Side-chain edits to a minibinder against the acyl-CoA thioesterase FadM

A loop arginine, met by both acidic and aromatic binder side chains, marks the site addressed here on FadM, an acyl-CoA thioesterase from Pseudomonadota. All structures and binding effects below are predictions, and none is measured.

Target sequence: MQLKNVDYDAPFVHQRTIRFGETDAASIVYTVRFFDYALDAIDAWYAEVLTVSLYSLNTEHGLSCPFVHAGIDFQSALRPGEQLNVTVLVQALGRSSLTFRILGAQADGTPSFSGTFTVVFVDGAAMRSIPIPEPLAERIREYQARCPAGDAPGSVRGALAGSVAP

Starting binder, 67 residues: MIIRTEDEQILLFLLPDMRDPETGEPINVLEVDVYRREGNGWRLRASYDIVLDLDGRVLRVERFPVQ

That arginine, target Arg95, forms salt bridges with binder Glu31 and Asp49 and lies against binder Ser47 and Phe64. Target Arg128 pairs with binder Asp49 and Glu62, while binder Phe13 and Leu15 cover a nonpolar patch at target Val68 and Val120. Each step edits the template, meaning the best design so far, and is compared with it.

In step 1, the predicted binding outcome for Glu62→Phe is a large loss, and the template stands. Binder Glu62, on strand 6, forms a salt bridge with target Arg128. The variant cannot be placed reliably, but a neutral ring cannot supply that charge pairing, which probably accounts for the loss.

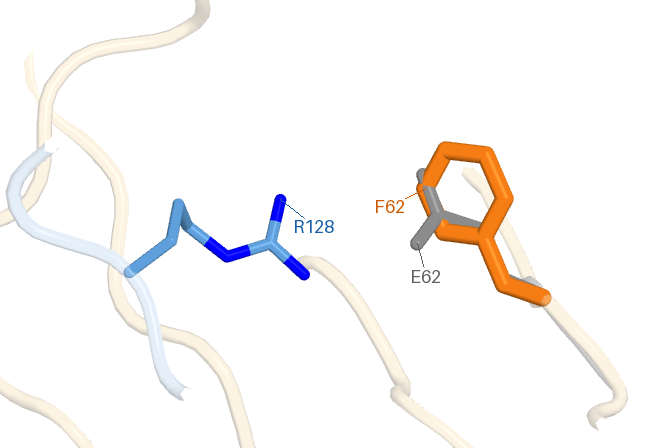
Glu62→Phe overlaid on the template pose near target Arg128, with the old side chain gray, the new one orange and the target blue. Each close-up shows one of several predicted models, with close polar atoms joined by dashes; some don't hold up in repeat predictions, and the text doesn't count them.

Step 2, combining Glu6→Tyr, Leu15→Met, Trp42→Tyr and Leu44→Asn, merits a look because it sharply impairs predicted binding. The edits are dropped. In the template, binder Leu15 rests on target Val120 and binder Leu44 on target Gly94 and Arg95, while the other positions make little contact. Disturbing either leucine could be costly, but no dependable model of the complex emerges to show this.

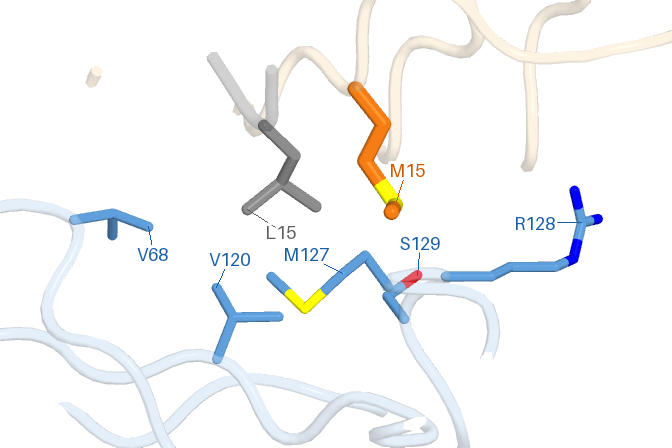
Leu15→Met with target Val68, Val120 and Met127.

In step 3, Asn40→Ser is predicted to be neutral for binding and is not kept. Binder Asn40, in a loop, lies against target Ala149, which the shorter serine only grazes. This contact seems to contribute little.

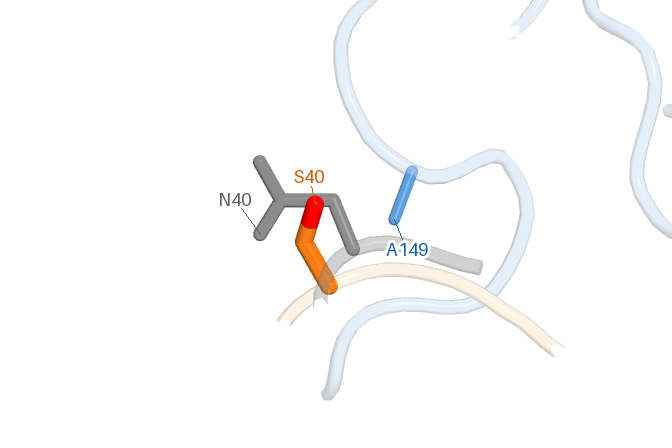
Asn40→Ser with target Ala149.

In step 4, Arg4→Tyr, Leu11→Asp, Asp17→Gln and Phe64→Arg appear to impair modelled binding severely and are discarded. Binder Phe64 lies against target Arg95, whereas the other three residues only brush the target. An arginine at binder position 64 could repel target Arg95, although the variant's placement is uncertain and no edit is isolated.

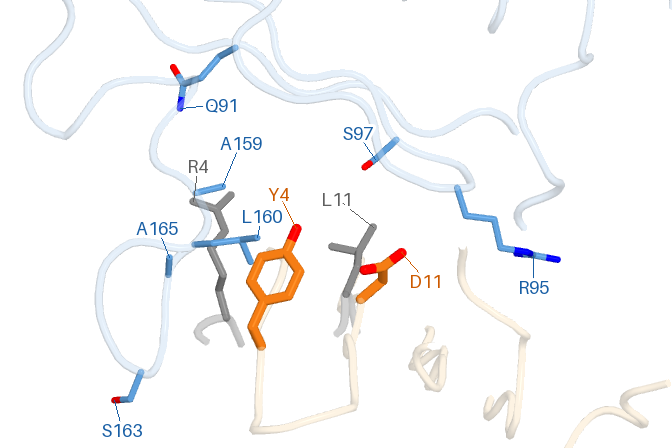
Arg4→Tyr and Leu11→Asp with target Gln91, Arg95 and Ser97.

In step 5, Tyr35→Lys gives stronger predicted binding than the template and is carried forward. Binder Tyr35, on strand 4, covers target Ala92, Leu93 and Gly94 and hydrogen-bonds to the Gly94 backbone. Lysine bonds to the target Leu93 backbone instead. Binder Ile2 now reaches target Gln91 and Thr99, and binder Leu11 reaches target Ala92. In exchange, binder Phe13, Asp33 and Asn40 lose their respective contacts with target Val120, Ser97 and Ala149. A slimmer hydrogen-bond donor may let the binder's first strands settle closer.

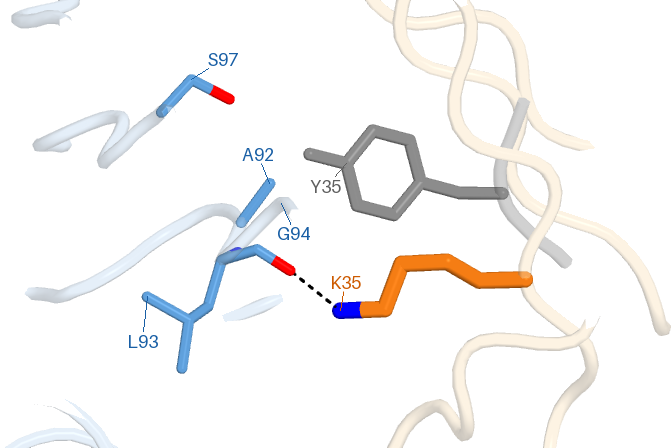
Tyr35→Lys with target Ala92, Leu93 and Gly94.

If we introduce Gln9→Glu in step 6, predicted binding holds steady, and the template is retained. Binder Gln9, on strand 2, skims target Gln91, Ala92 and Asp151, and glutamate skims only Ala92. Such marginal contact fits the indifference to charge.

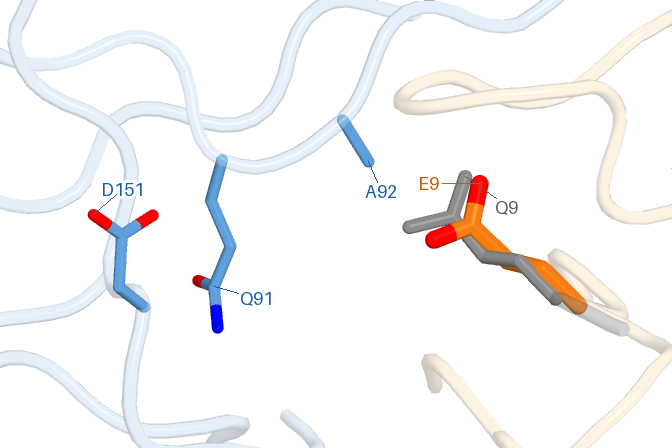
Gln9→Glu with target Gln91, Ala92 and Asp151.

In step 7, the computed outcome for Gly41→Arg is a wash, so the edit is not adopted. Neither residue at this strand 5 position keeps a consistent contact with the target.

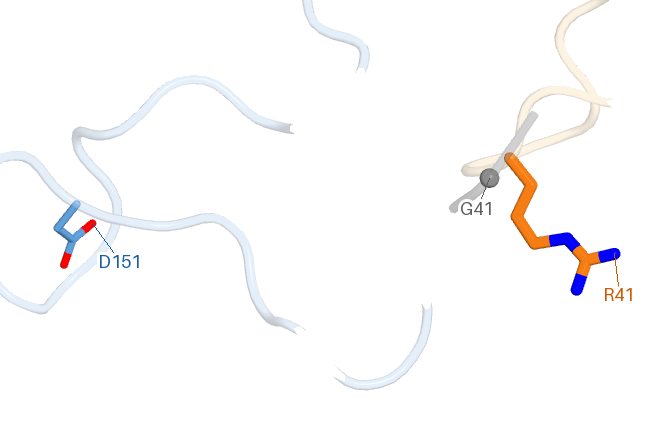
Gly41→Arg with target Asp151.

Step 8, joining Gln9→Glu, Phe13→His and Gly41→Arg, is of interest because it improves predicted binding. All three edits enter the template. Binder Phe13, on strand 2, contacts target Val68, Ser97 and Thr118, whereas histidine keeps only Thr118. Binder Glu9 and Arg41 make only glancing contact. Since those two edits are neutral singly, the more polar ring probably matters, alone or together with them, but the contacts do not explain the gain.

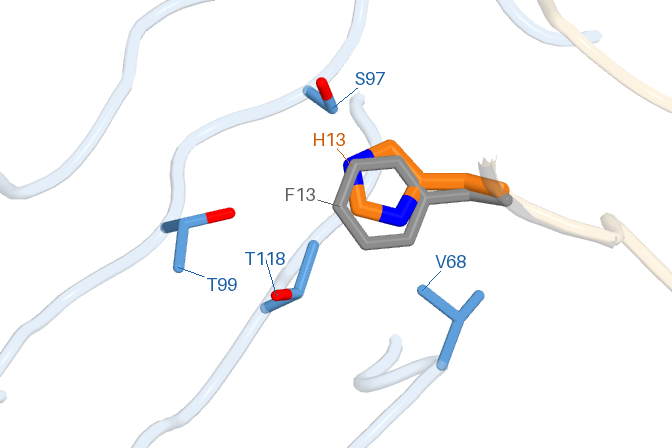
Phe13→His with target Val68, Ser97, Thr99 and Thr118.

In step 9, Asn40→Asp is neutral for modelled binding and is left out. This binder loop position now has no stable target contact as either amide or acid.

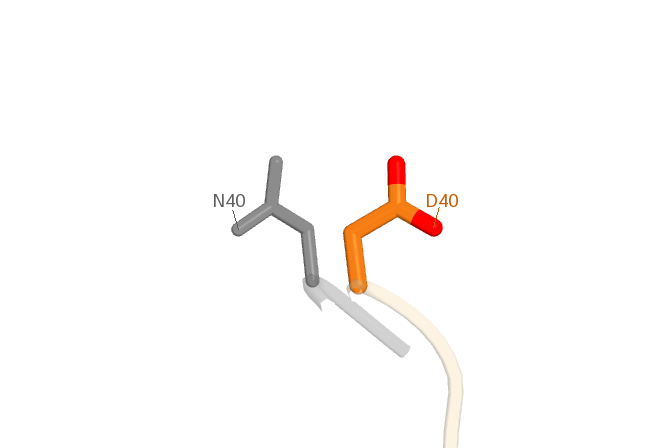
Asn40→Asp, with no target residue near enough to draw.

In step 10, Leu15→His, Arg60→Lys and Phe64→Asp appear to weaken predicted binding greatly, and the template stands. Binder Arg60 is near target Arg128, and lysine keeps that like charge. The other edits put polar groups where binder Leu15 meets target Val120 and binder Phe64 meets target Arg95. Lost nonpolar packing is a plausible cause, though no trustworthy bound structure is available.

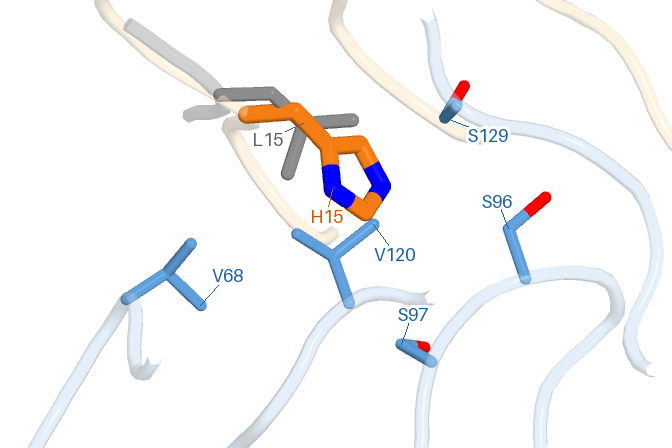
Leu15→His with target Val68, Ser97 and Val120.

In step 11, Glu9→Asp, Arg19→Ala, Asp33→Thr and Lys35→Glu give far weaker predicted binding than the template and are rejected. Binder Asp33 and Lys35 hydrogen-bond to the backbone of target Arg95 and Leu93, respectively, and binder Arg19 lies along target Met127. Glutamate cannot replace lysine as a donor, and alanine offers less packing surface than arginine. Either could contribute, but the variant's contacts are unresolved.

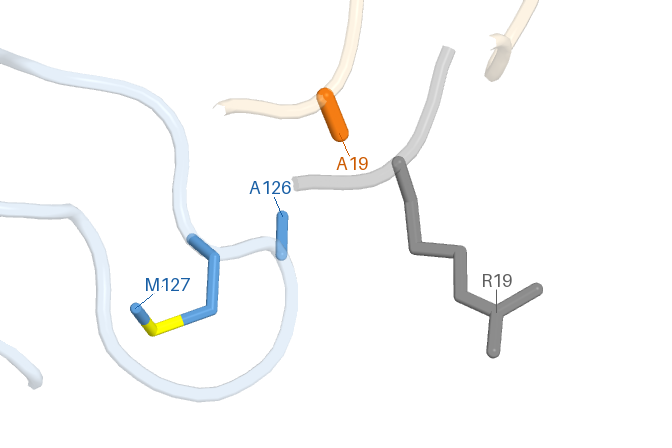
Arg19→Ala with target Ala126 and Met127.

If we introduce Arg4→Trp, Gly39→Leu, Asn40→Asp and Asp55→Glu in step 12, we see tighter predicted binding, and all four are kept. Binder Arg4, on strand 1, bonds to the target Gln91 backbone and pairs with target Asp151. Tryptophan instead nestles among target Gln91, Gly154, Ala159, Ser163, Val164 and Ala165, with main-chain hydrogen bonds to target Gly162 and Ser163. Binder Ile2 gains packing and a backbone bond with target Ala165, and binder Arg37 bonds to the target Val156 backbone. Binder Leu39 and Asp40 only graze that valine, and binder Glu55 stays clear. The broad indole may gather the target's C-terminal segment against the binder, although it is not tested alone.

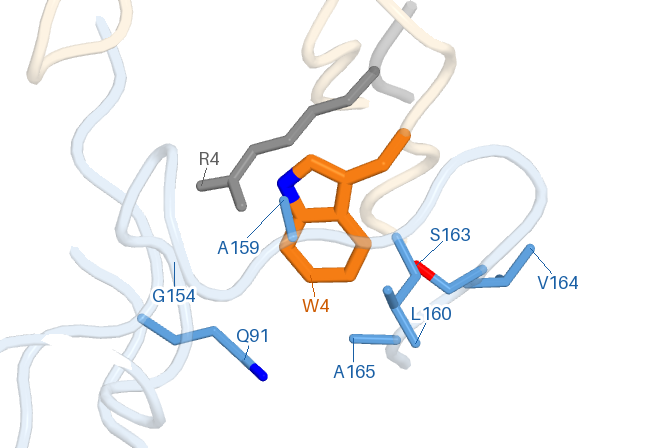
Arg4→Trp with target Gln91, Gly154, Ala159, Ser163, Val164 and Ala165.

In step 13, the predicted outcome for Leu15→Trp is a large loss, so leucine stays. Binder Leu15, on strand 2, fits against target Val68 and Val120. The variant finds no convincing bound arrangement, which suggests that this patch lacks room for an indole.

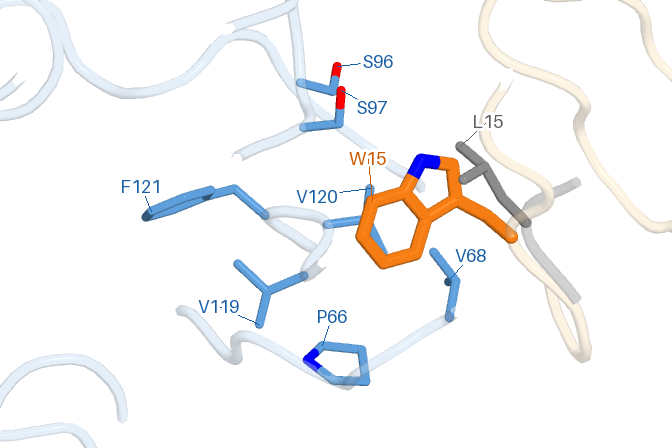
Leu15→Trp overlaid on the template pose, with target Val68, Ser97 and Val120.

Step 14, with Ile2→Leu, Arg19→Asn, Pro21→Arg and Arg41→Lys, deserves attention because it greatly impairs computed binding. None of the edits is kept. Binder Ile2 contacts target Gln91, Ala92, Thr99 and Ala165, and binder Arg19 pairs backbones with target Met127. The replacements might unsettle these strand contacts, and binder Arg21 might repel target Arg128. Without a reliable model, these possibilities remain open.

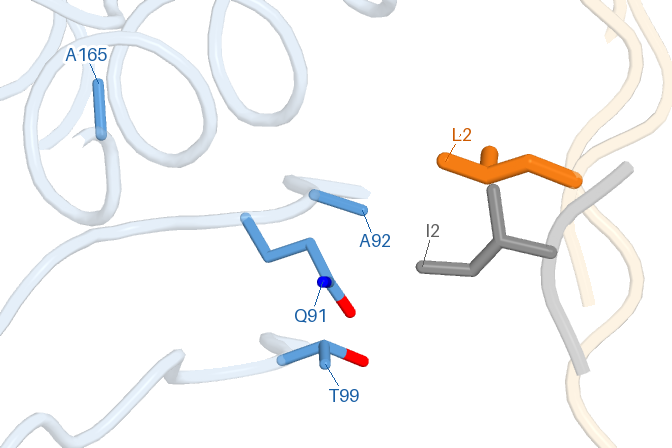
Ile2→Leu with target Gln91, Ala92, Thr99 and Ala165.

In step 15, Pro21→Gln is favorable for predicted binding and joins the template. Binder Pro21, in a loop, scarcely reaches target Arg128. Glutamine lies against that arginine and hydrogen-bonds to the target Ala126 backbone. Its longer reach and its ability to donate a hydrogen bond probably explain the gain.

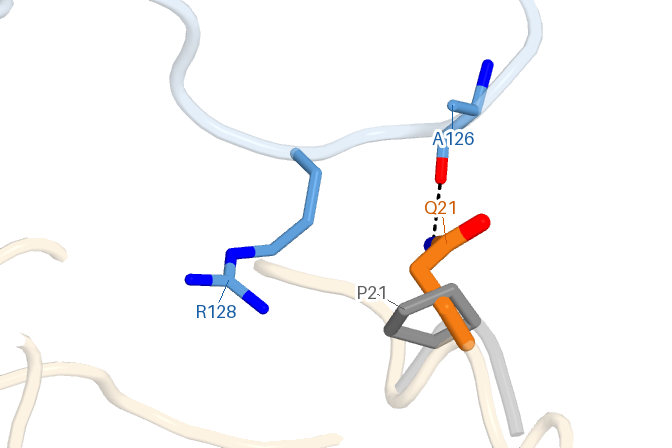
Pro21→Gln with target Ala126 and Arg128.

In step 16, Glu9→Asp, Val29→Phe, Arg37→Lys and Phe64→Glu appear to impair predicted binding heavily and are set aside. Binder Glu9 and Val29 are peripheral, but binder Arg37 contacts target Val156 and binder Phe64 covers target Arg95. The variant has no well-defined placement. Loss of the guanidinium group or of the ring could be responsible, and an acid offered to target Arg95 does not rescue the combination.

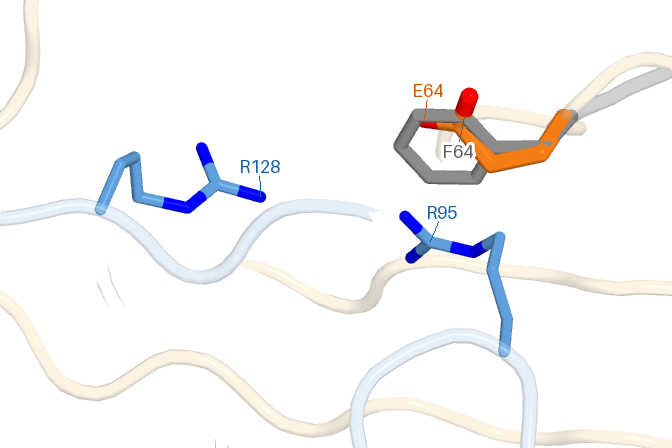
Phe64→Glu overlaid on the template pose, with target Arg95 and Arg128.

In step 17, Arg19→Met, Gln21→Glu, Ile27→Leu and Phe64→Trp give much weaker modelled binding than the template, which is retained. The edits alter binder residues facing target Arg95, Ala126, Met127 and Arg128. Glutamate lacks the amide donor that may serve the target Ala126 backbone, and tryptophan might crowd target Arg95. Both ideas are tentative, because the variant cannot be positioned with confidence.

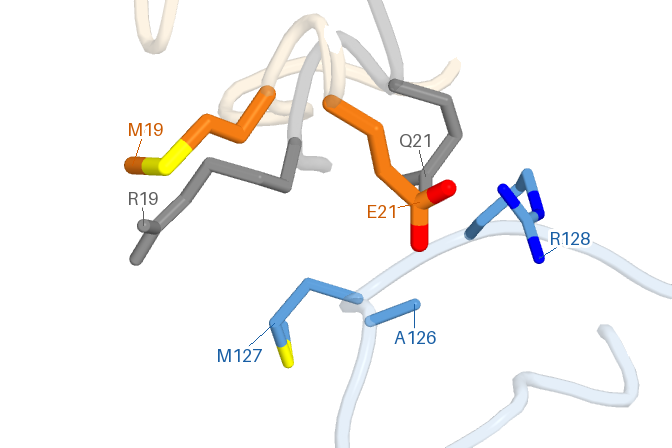
Arg19→Met and Gln21→Glu with target Ala126, Met127 and Arg128.

If we introduce Asp49→Glu in step 18, we see far looser predicted binding, and aspartate stays. Binder Asp49, on strand 5, forms salt bridges with target Arg95 and Arg128. Glutamate preserves the charge yet yields no credible complex, suggesting that an extra methylene misplaces the carboxylate between the arginines.

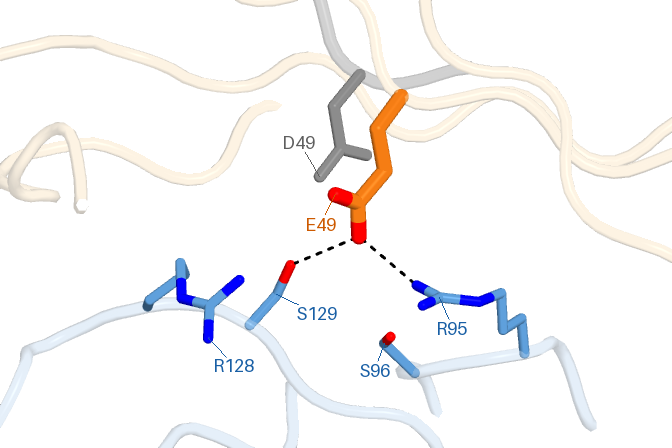
Asp49→Glu with target Arg95, Ser96, Arg128 and Ser129.

The best design overall is that of step 15, which has a confidently modelled interface and is predicted to bind far better than the start. It carries Arg4→Trp, Gln9→Glu, Phe13→His, Pro21→Gln, Tyr35→Lys, Gly39→Leu, Asn40→Asp, Gly41→Arg and Asp55→Glu.

Final sequence: MIIWTEDEEILLHLLPDMRDQETGEPINVLEVDVKRRELDRWRLRASYDIVLDLEGRVLRVERFPVQ

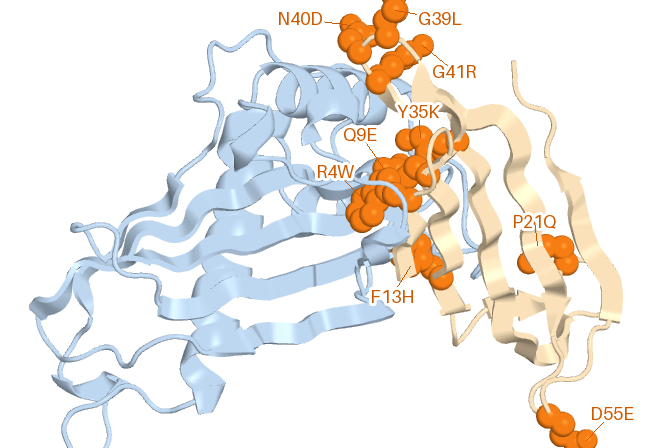
The final complex, with the target pale blue, the binder pale orange and side chains that differ from the start as orange spheres.

The predictions favor a binder that meets target Arg95 and Arg128 with well-placed acids, particularly a short aspartate at binder position 49 and glutamate at 62. Binder Glu31 and Phe64 complete this region, although the former is never varied and the latter only in combinations. Target Val68 and Val120 appear to suit a medium aliphatic side chain such as binder Leu15. Exposed target backbone suits flexible donors, with binder Lys35 at target Leu93 and binder Gln21 at target Ala126. On evidence from combined edits only, the models also favor hydrophobic binder Trp4 and Ile2 along the target's C-terminal strand, binder His13 at target Thr118, and binder Arg19 along target Met127.

The predictions argue against lengthening binder Asp49, exchanging binder Glu62 for an aromatic residue, or putting a bulky ring at binder position 15. Every combination that replaces binder Arg19 or Phe64 also fares much worse, whereas the single edits at peripheral binder positions 9, 40 and 41 leave predicted binding about the same.